Side-chain changes in a minibinder for elongation factor P

The starting design was an 85-residue helical minibinder, modelled with its second and fourth helices against the strands of bacterial elongation factor P, a translation factor.

Target: MATTSDISRGAFIRLNGELGVVMEYEHVTPNKTRAMYHVKLRNIRTGKIIEHRYRSGETVDMERVETKELQYIYKEGDALVCMDTTTYEQTMIDGSLVGDTLKFVKEEMLISVGFDSDENPIFAEAPTFVELEITYTEPGLKGDTATNTLKPATLETGAEIRIPLFVDTGEIVRIDTRTGEYVERVKK

Starting binder: GRNERDVERFLRQFAAAGMSPAHLRFARRQLRAFLAERARYEAGLFTAAQRRAFDRMYNALRRGEIRTMRELLQYLRVFVRAMRQ

Folding the sequences together gives this model.
Amino acid sequence: MATTSDISRGAFIRLNGELGVVMEYEHVTPNKTRAMYHVKLRNIRTGKIIEHRYRSGETVDMERVETKELQYIYKEGDALVCMDTTTYEQTMIDGSLVGDTLKFVKEEMLISVGFDSDENPIFAEAPTFVELEITYTEPGLKGDTATNTLKPATLETGAEIRIPLFVDTGEIVRIDTRTGEYVERVKK
Amino acid sequence: GRNERDVERFLRQFAAAGMSPAHLRFARRQLRAFLAERARYEAGLFTAAQRRAFDRMYNALRRGEIRTMRELLQYLRVFVRAMRQ
């Protein structure tokens, strides 16, 4: 049975039926009141951050979460068939668990998957940075625009991002999957 | 060498079965690692279970019975599990 003394950065806490990860916590001892733990949680499903306070010694509904890096090998329907590269055990990951970052995922990428204590996948994340080829973008026009002007581009995965005018079709670019934004050209 | 000739033979079968370029790159790496164990098998260094797992996968490859990524992964999982015991 977990209590407030078990709270740490990175712990997973279930609150009001929702799973969150501890981003920050602070143990506060006011002069005239019982000690408190102030906790900042990021909701795994929505990404929203909330703040919650526990009394010291209060029971905390902690979830054991094991995170694994799995290699995405192929798609079956809407599910990604992923493999542990050491054991070769397969896990089917519903694309909905990856969420908006799914559009940046291609085969062979490592996907970070979180499992609950029943070994069910409960979240999945694309790599923070990915390298993808631009399959289409229009040539840039330099004379009429500022150097920071962006244009749309289609990636090999079908996703659309915005890129600087100097980047062209056929180039490989690094993308921050958390923001969906172009980072830099990749030389290869 | 014998291993690379087998790799190319099996990859041609996979390509004919419709595996994508990405799947063929993955398969090439896996086939090389799998066949690299053949020397240990022939030297008598496998347990009975390991020999059975190697023979099962090698015979399926030779007979053209592996046609999809799902099938390839199923055979690989059995072999890797046997090698880890």
């Amino acid at each position: 049975m977990a209590t407030t003394s078990d709270i740490s950065r990175g712990a997973f806490i279930r609150l009001n039926g929702e799973l969150g990860v501890v981003m920050e916590y602070e143990h506060v001892t006011p002069n005239k009141t019982r000690a408190m733990y102030h906790v900042k949680l990021r909701n795994i499903r929505t990404g929203k951050i909330i703040e919650h306070r526990y009394r010291s010694g209060e029971t905390v509904d902690m979830e054991r979460v094991e995170t694994k890096e799995l290699q995405y090998i192929y798609k079956e329907g809407d599910a990604l068939v992923c493999m542990d590269t050491t054991t070769y055990e397969q896990t089917m990951i519903d694309g909905s668990l990856v969420g908006d970052t799914l559009k940046f995922v291609k085969e062979e990428m490592l996907i970070s998957v979180g499992f609950d204590s029943d070994e069910n996948p409960i979240f999945a994340e694309a790599p923070t940075f990915v390298e993808l080829e631009i399959t289409y973008t229009e040539p840039g026009l330099k004379g009429d625009t500022a150097t920071n002007t962006l244009k749309p581009a289609t990636l090999e995965t079908g996703a659309e991002i915005r890129i600087p005018l100097f980047v062209d079709t056929g180039e490989i670019v690094r993308i921050d999957t958390r923001t969906g934004e172009y980072v830099e050209r990749v030389k290869k | 060498g014998r291993n690379e000739r087998d790799v190319e033979r099996f990859l041609r079968q996979f390509a004919a079965a419709g595996m994508s370029p990405a799947h063929l790159r993955f398969a090439r790496r896996q086939l090389r690692a799998f066949l690299a164990e053949r020397a240990r098998y022939e030297a008598g260094l496998f347990t009975a279970a390991q020999r059975r797992a190697f023979d099962r996968m090698y015979n399926a490859l030779r007979r053209g019975e592996i046609r999809t990524m799902r099938e390839l992964l199923q055979y690989l999982r059995v072999f890797v599990r046997a090698m880890r015991q």

From helix 2, His23 hydrogen-bonded to target Glu107 and Gln30 to target Tyr88, while Arg25 and Arg29 paired with target Glu108. Binder Phe26, with Met69 and Leu73 of helix 4, covered the patch around target Ile73 and Tyr74. Arginines on helix 4 met target Glu76 and Glu89. All structures and effects on binding described here were computed, not measured.

The first step was F26V+R77N, and the variant's predicted affinity sank far below that of the starting design. Phe26 had rested on target Ile73 and Met83, and Arg77 had lain against target Tyr88 and paired with target Glu89. No reliable binding mode remained. Lost nonpolar surface, lost charge or both could have been responsible.

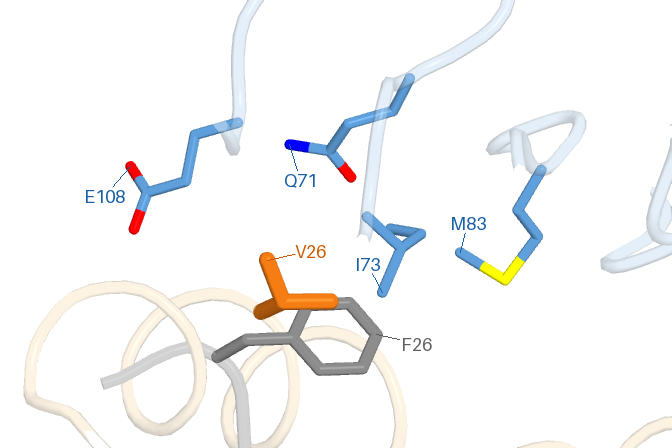
F26V near target Ile73 and Met83, with the old side chain gray, the new one orange and target residues blue. Each close-up shows one of several predicted models, with close polar atoms joined by dashes; the description keeps to bonds found in a majority of the models.

For R84K, the bottom line was poorer predicted binding. Arg84 had leaned on target Thr87, and the variant could not be placed with confidence. Since lysine keeps the positive charge, arginine's reach or shape may have mattered in this setting.

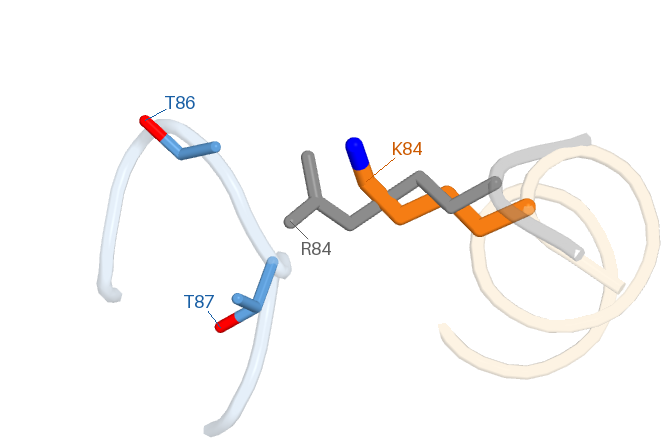
R84K beside target Thr86 and Thr87.

R29P brought a decline in computed affinity from the current lead, still the starting design. Proline could not replace the salt bridge from Arg29 to target Glu108, and the binder's position became uncertain. Proline also lacks the amide hydrogen that helices use for backbone bonding.

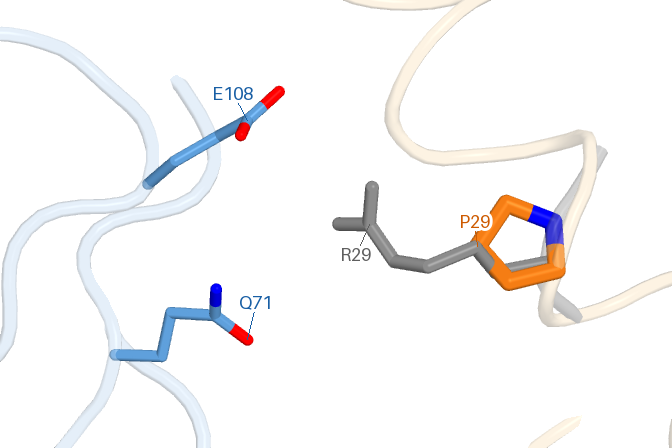
R29P laid onto the earlier design's pose, near target Gln71 and Glu108.

The prediction for S20Y was greatly impaired binding. Ser20, in a binder loop, had only grazed target Glu107, and the variant had no dependable pose. So slight a contact does not explain the loss.

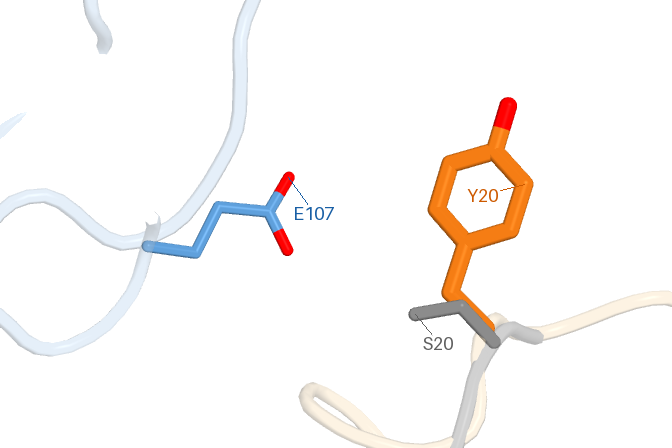
S20Y laid onto the earlier design's pose, near target Glu107.

Introduced into this binder, Q30W+L73T+R84S was a large setback for modelled binding. Gln30 had bonded to target Tyr88, Leu73 had nestled among target Ile73, Tyr74 and Gln90, and Arg84 had touched target Thr87. No convincing complex formed, and the blame could not be apportioned.

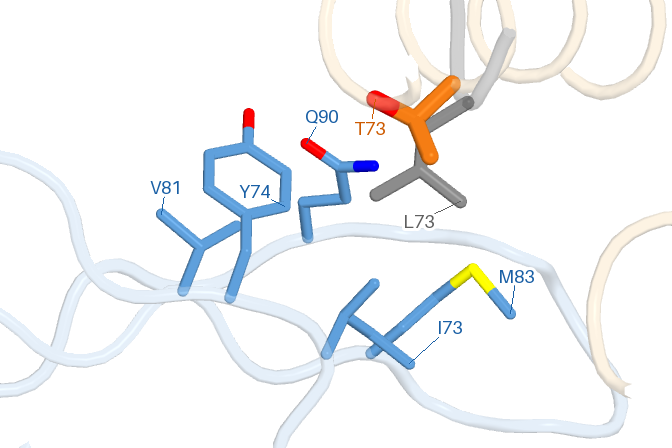
L73T among target Ile73, Tyr74 and Gln90.

The R29P+Q30I+R84K variant's predicted affinity rose above that of the starting design, and it became the current lead. Pro29 gave up the salt bridge and merely brushed target Tyr88. Ile30 traded a hydrogen bond for nonpolar packing across target Met83 and Tyr88, and Lys84 paired with target Glu89. Elsewhere, His23 gained a bond to the backbone of target Ile73, Phe26 shifted from target Met83 to Gln71 and Glu108, and Arg77 stopped packing against target Tyr88 and Glu89. Because R29P and R84K had each hurt alone, Ile30 is a plausible source of the gain, but it was never tested separately.

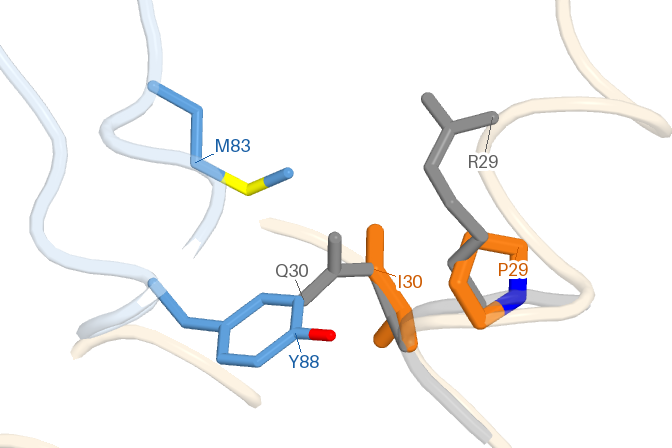
Q30I and R29P near target Met83 and Tyr88, with the old binder laid onto the new pose.

With A22L+M69Q+L73F, predicted binding was essentially unaffected, and the lead was retained. Leu22 touched target Glu108 as alanine had. Gln69 and Phe73 kept target Ile73 but lost target Tyr74, while Phe73 reached target Met83. His23 lost its bond to the target backbone and Arg70 gained one, so gains and losses may have cancelled.

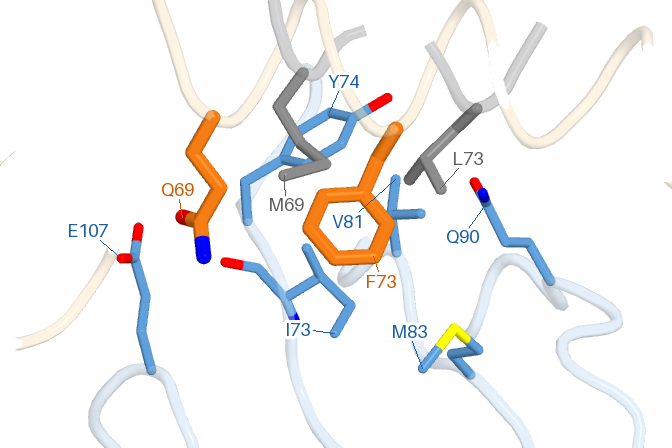
L73F and M69Q near target Ile73, Tyr74 and Met83.

L76F registered a decline in computed affinity. Leu76 had skimmed target Met83, Tyr88 and Gln90. Phe76 packed against that tyrosine, but binder Ile30 lost contact with it, suggesting that the larger ring displaced a useful neighbour.

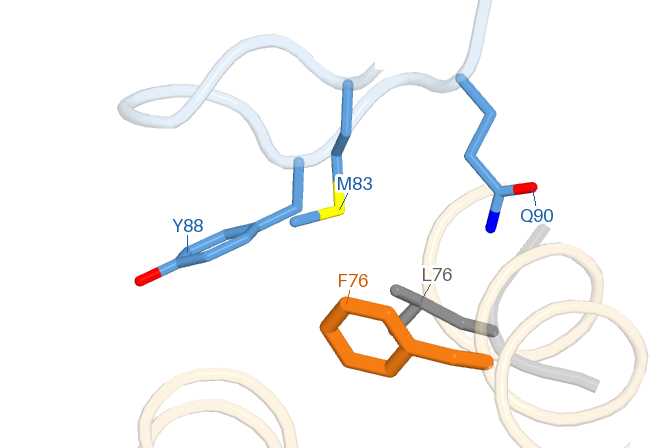
L76F beside target Met83, Tyr88 and Gln90.

Modelling of F26V+I30M+L76W indicated impaired binding. Val26 kept target Ile73 but no longer reached target Gln71 or Glu108. Met30 preserved isoleucine's contacts, and Trp76 lay against target Tyr88 and bonded to its backbone. Too little side chain at position 26, or too much at 76, may have outweighed the additions.

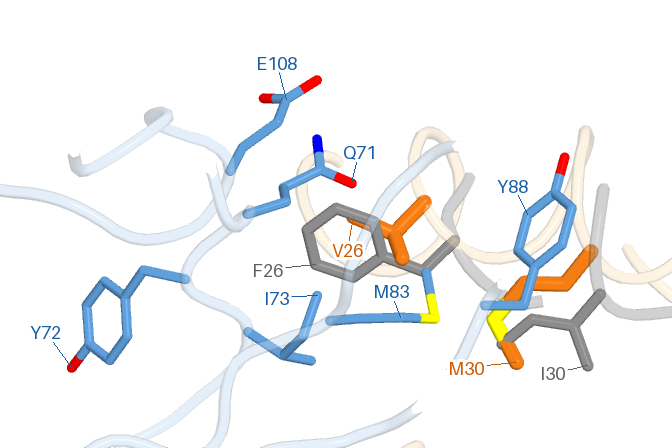
F26V and I30M near target Gln71, Ile73, Met83 and Tyr88.

H23M+A33L was a severe setback for predicted binding. His23 had hydrogen-bonded to target Glu107 and the backbone of target Ile73, and Ala33 had sat against target Tyr88. The variant found no reliable pose, perhaps because methionine could not supply those bonds or because leucine crowded the tyrosine.

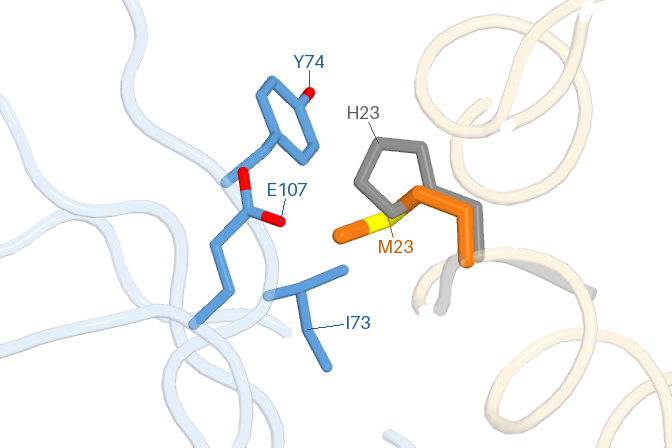
H23M near target Ile73, Tyr74 and Glu107.

The L73H variant's expected affinity fell far below that of the current lead. Binder Leu73 had fitted against target Ile73, Tyr74 and Gln90, and this mutation alone left the complex poorly defined. A polar imidazole is presumably costly to bury on such a greasy patch.

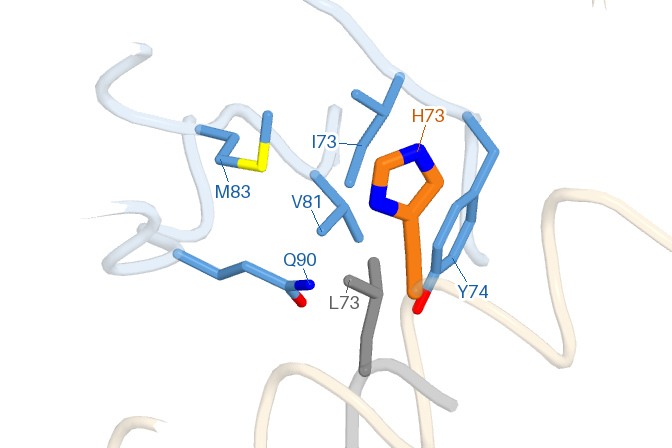
L73H among target Ile73, Tyr74, Val81 and Gln90.

For F26L+R70L, the result was improved predicted binding, and the variant became the current lead. Leu26 retained phenylalanine's contacts with target Gln71, Ile73 and Glu108, which valine had not managed. Leu70 stayed against target Tyr74 but forfeited the salt bridge to target Glu76, and binder Met69 slipped off that tyrosine. A better fit at position 26 may have offset these losses.

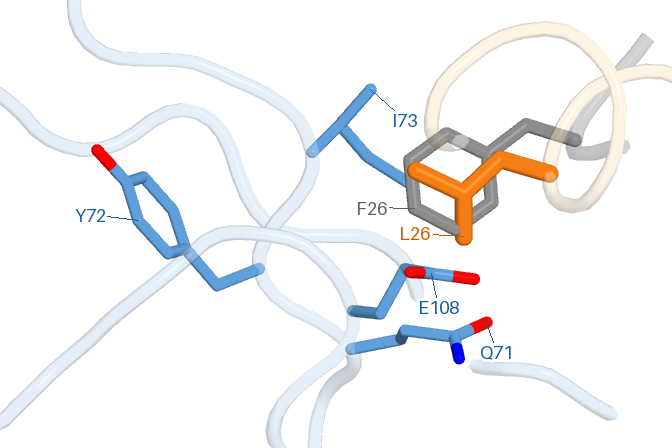
F26L beside target Gln71, Ile73 and Glu108.

A22H+L73N+K84R produced a steep decline in computed affinity. Ala22 had touched target Glu108, Leu73 had covered the hydrophobic patch, and Lys84 had paired with target Glu89. No trustworthy pose survived. Polar Asn73 is a likely contributor, given the histidine result, though it was not isolated.

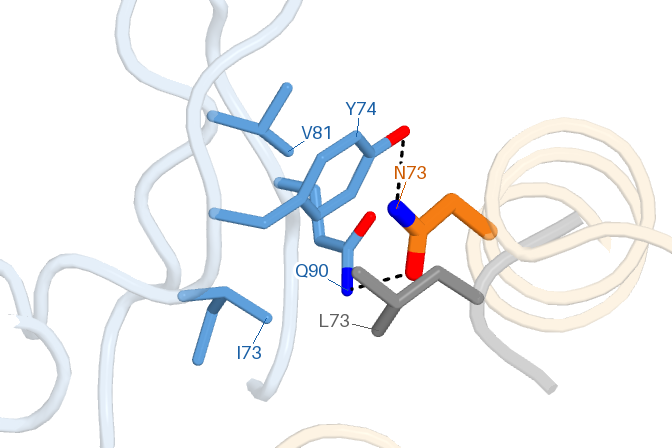
L73N near target Ile73, Tyr74 and Gln90.

The prediction for P29Y+L73S+K84G was sharply impaired binding, with no settled placement. Pro29 had offered little contact, but serine removed leucine's nonpolar bulk, and glycine removed the charge facing target Glu89 and may have loosened helix 4. Any of the three mutations could have contributed.

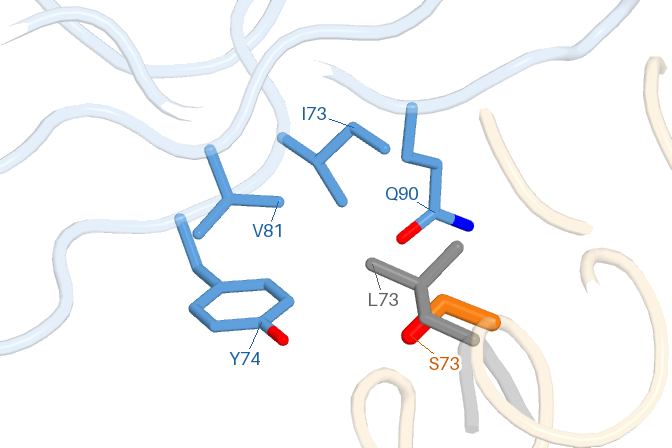
L73S near target Ile73, Tyr74 and Gln90.

Introduced into the lead, H23Q+A33P+M83L was a major setback for modelled binding. Gln23 kept none of histidine's hydrogen bonds, and binder residue 83 made no lasting target contact before or after. Pro33 still touched target Tyr88, but Ala22 and Ile30 lost their hold on target Glu108 and Tyr88 respectively, possibly because proline distorted helix 2.

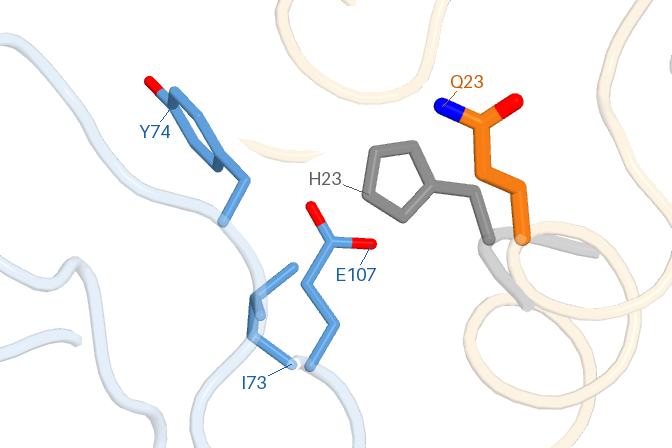
H23Q near target Ile73, Tyr74 and Glu107.

The L70R variant's predicted affinity rose above that of the current lead, which it replaced. Arg70 lay against target Tyr74 as leucine had and restored the salt bridge to target Glu76, while binder Met69 regained the tyrosine. Arginine probably suits this site because its stem can pack while its tip pairs with an acid. The variant differed from the earlier R29P+Q30I+R84K lead only by F26L, showing that Leu26 was itself favored.

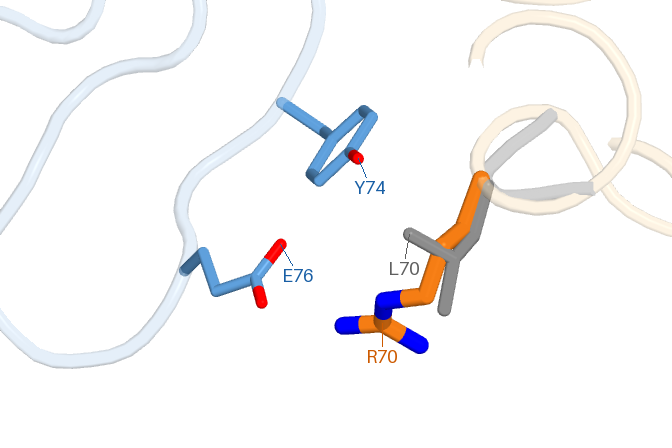
L70R beside target Tyr74 and Glu76.

For A22K+M69H+R70L, the bottom line was far poorer predicted binding. Ala22 had sat against target Glu108, Met69 had covered target Ile73 and Tyr74, and Arg70 had paired with target Glu76. The variant could not be positioned reliably. The previous step implicates the loss of Arg70, and the other mutations may have compounded it.

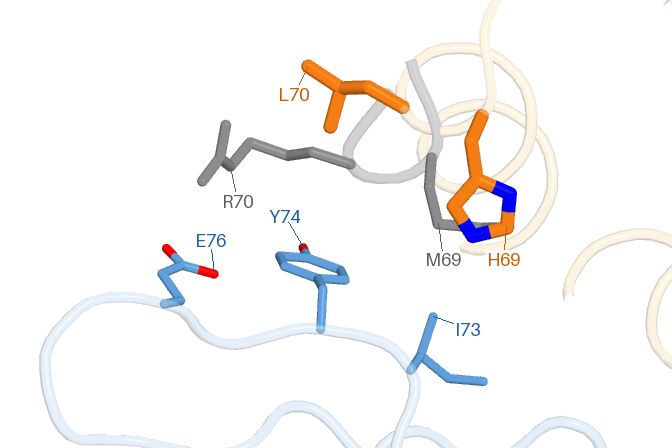
M69H and R70L near target Ile73, Tyr74 and Glu76.

The best design in the series therefore carried F26L+R29P+Q30I+R84K. It was predicted to bind far better than the starting design, through a confidently modelled interface.

Final binder: GRNERDVERFLRQFAAAGMSPAHLRLARPILRAFLAERARYEAGLFTAAQRRAFDRMYNALRRGEIRTMRELLQYLRVFVRAMKQ

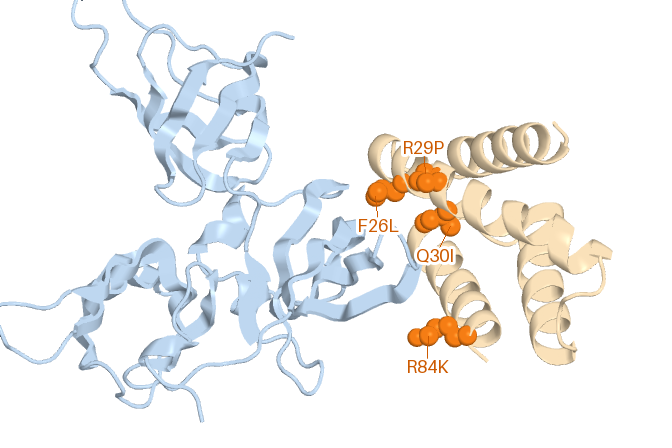
The final complex, with the target pale blue, the binder pale orange and side chains that differ from the start as orange spheres.

Against this target, the predictions favor a nonpolar centre of moderately sized side chains: Leu26, Met69 and Leu73 around target Ile73, and Ile30 across target Met83 and Tyr88, with Ala33 and Val80 also meeting that tyrosine. Around this centre they favor hydrogen bonds from His23 to target Glu107 and the target backbone, and from Arg77 to target Gln90. Positive charges complete the rim, with Arg25, Arg70 and Lys84 facing target Glu108, Glu76 and Glu89 respectively.

The predictions disfavor polar residues at binder position 73, aromatic bulk at 76, tyrosine at 20 and leucine in place of Arg70. On the weaker evidence of combined mutations, they also discourage replacing His23 or Ala33, or shrinking residue 26 to valine. Pro29 and Lys84 were accepted together with Ile30 but not singly, so neither should be assumed to help alone.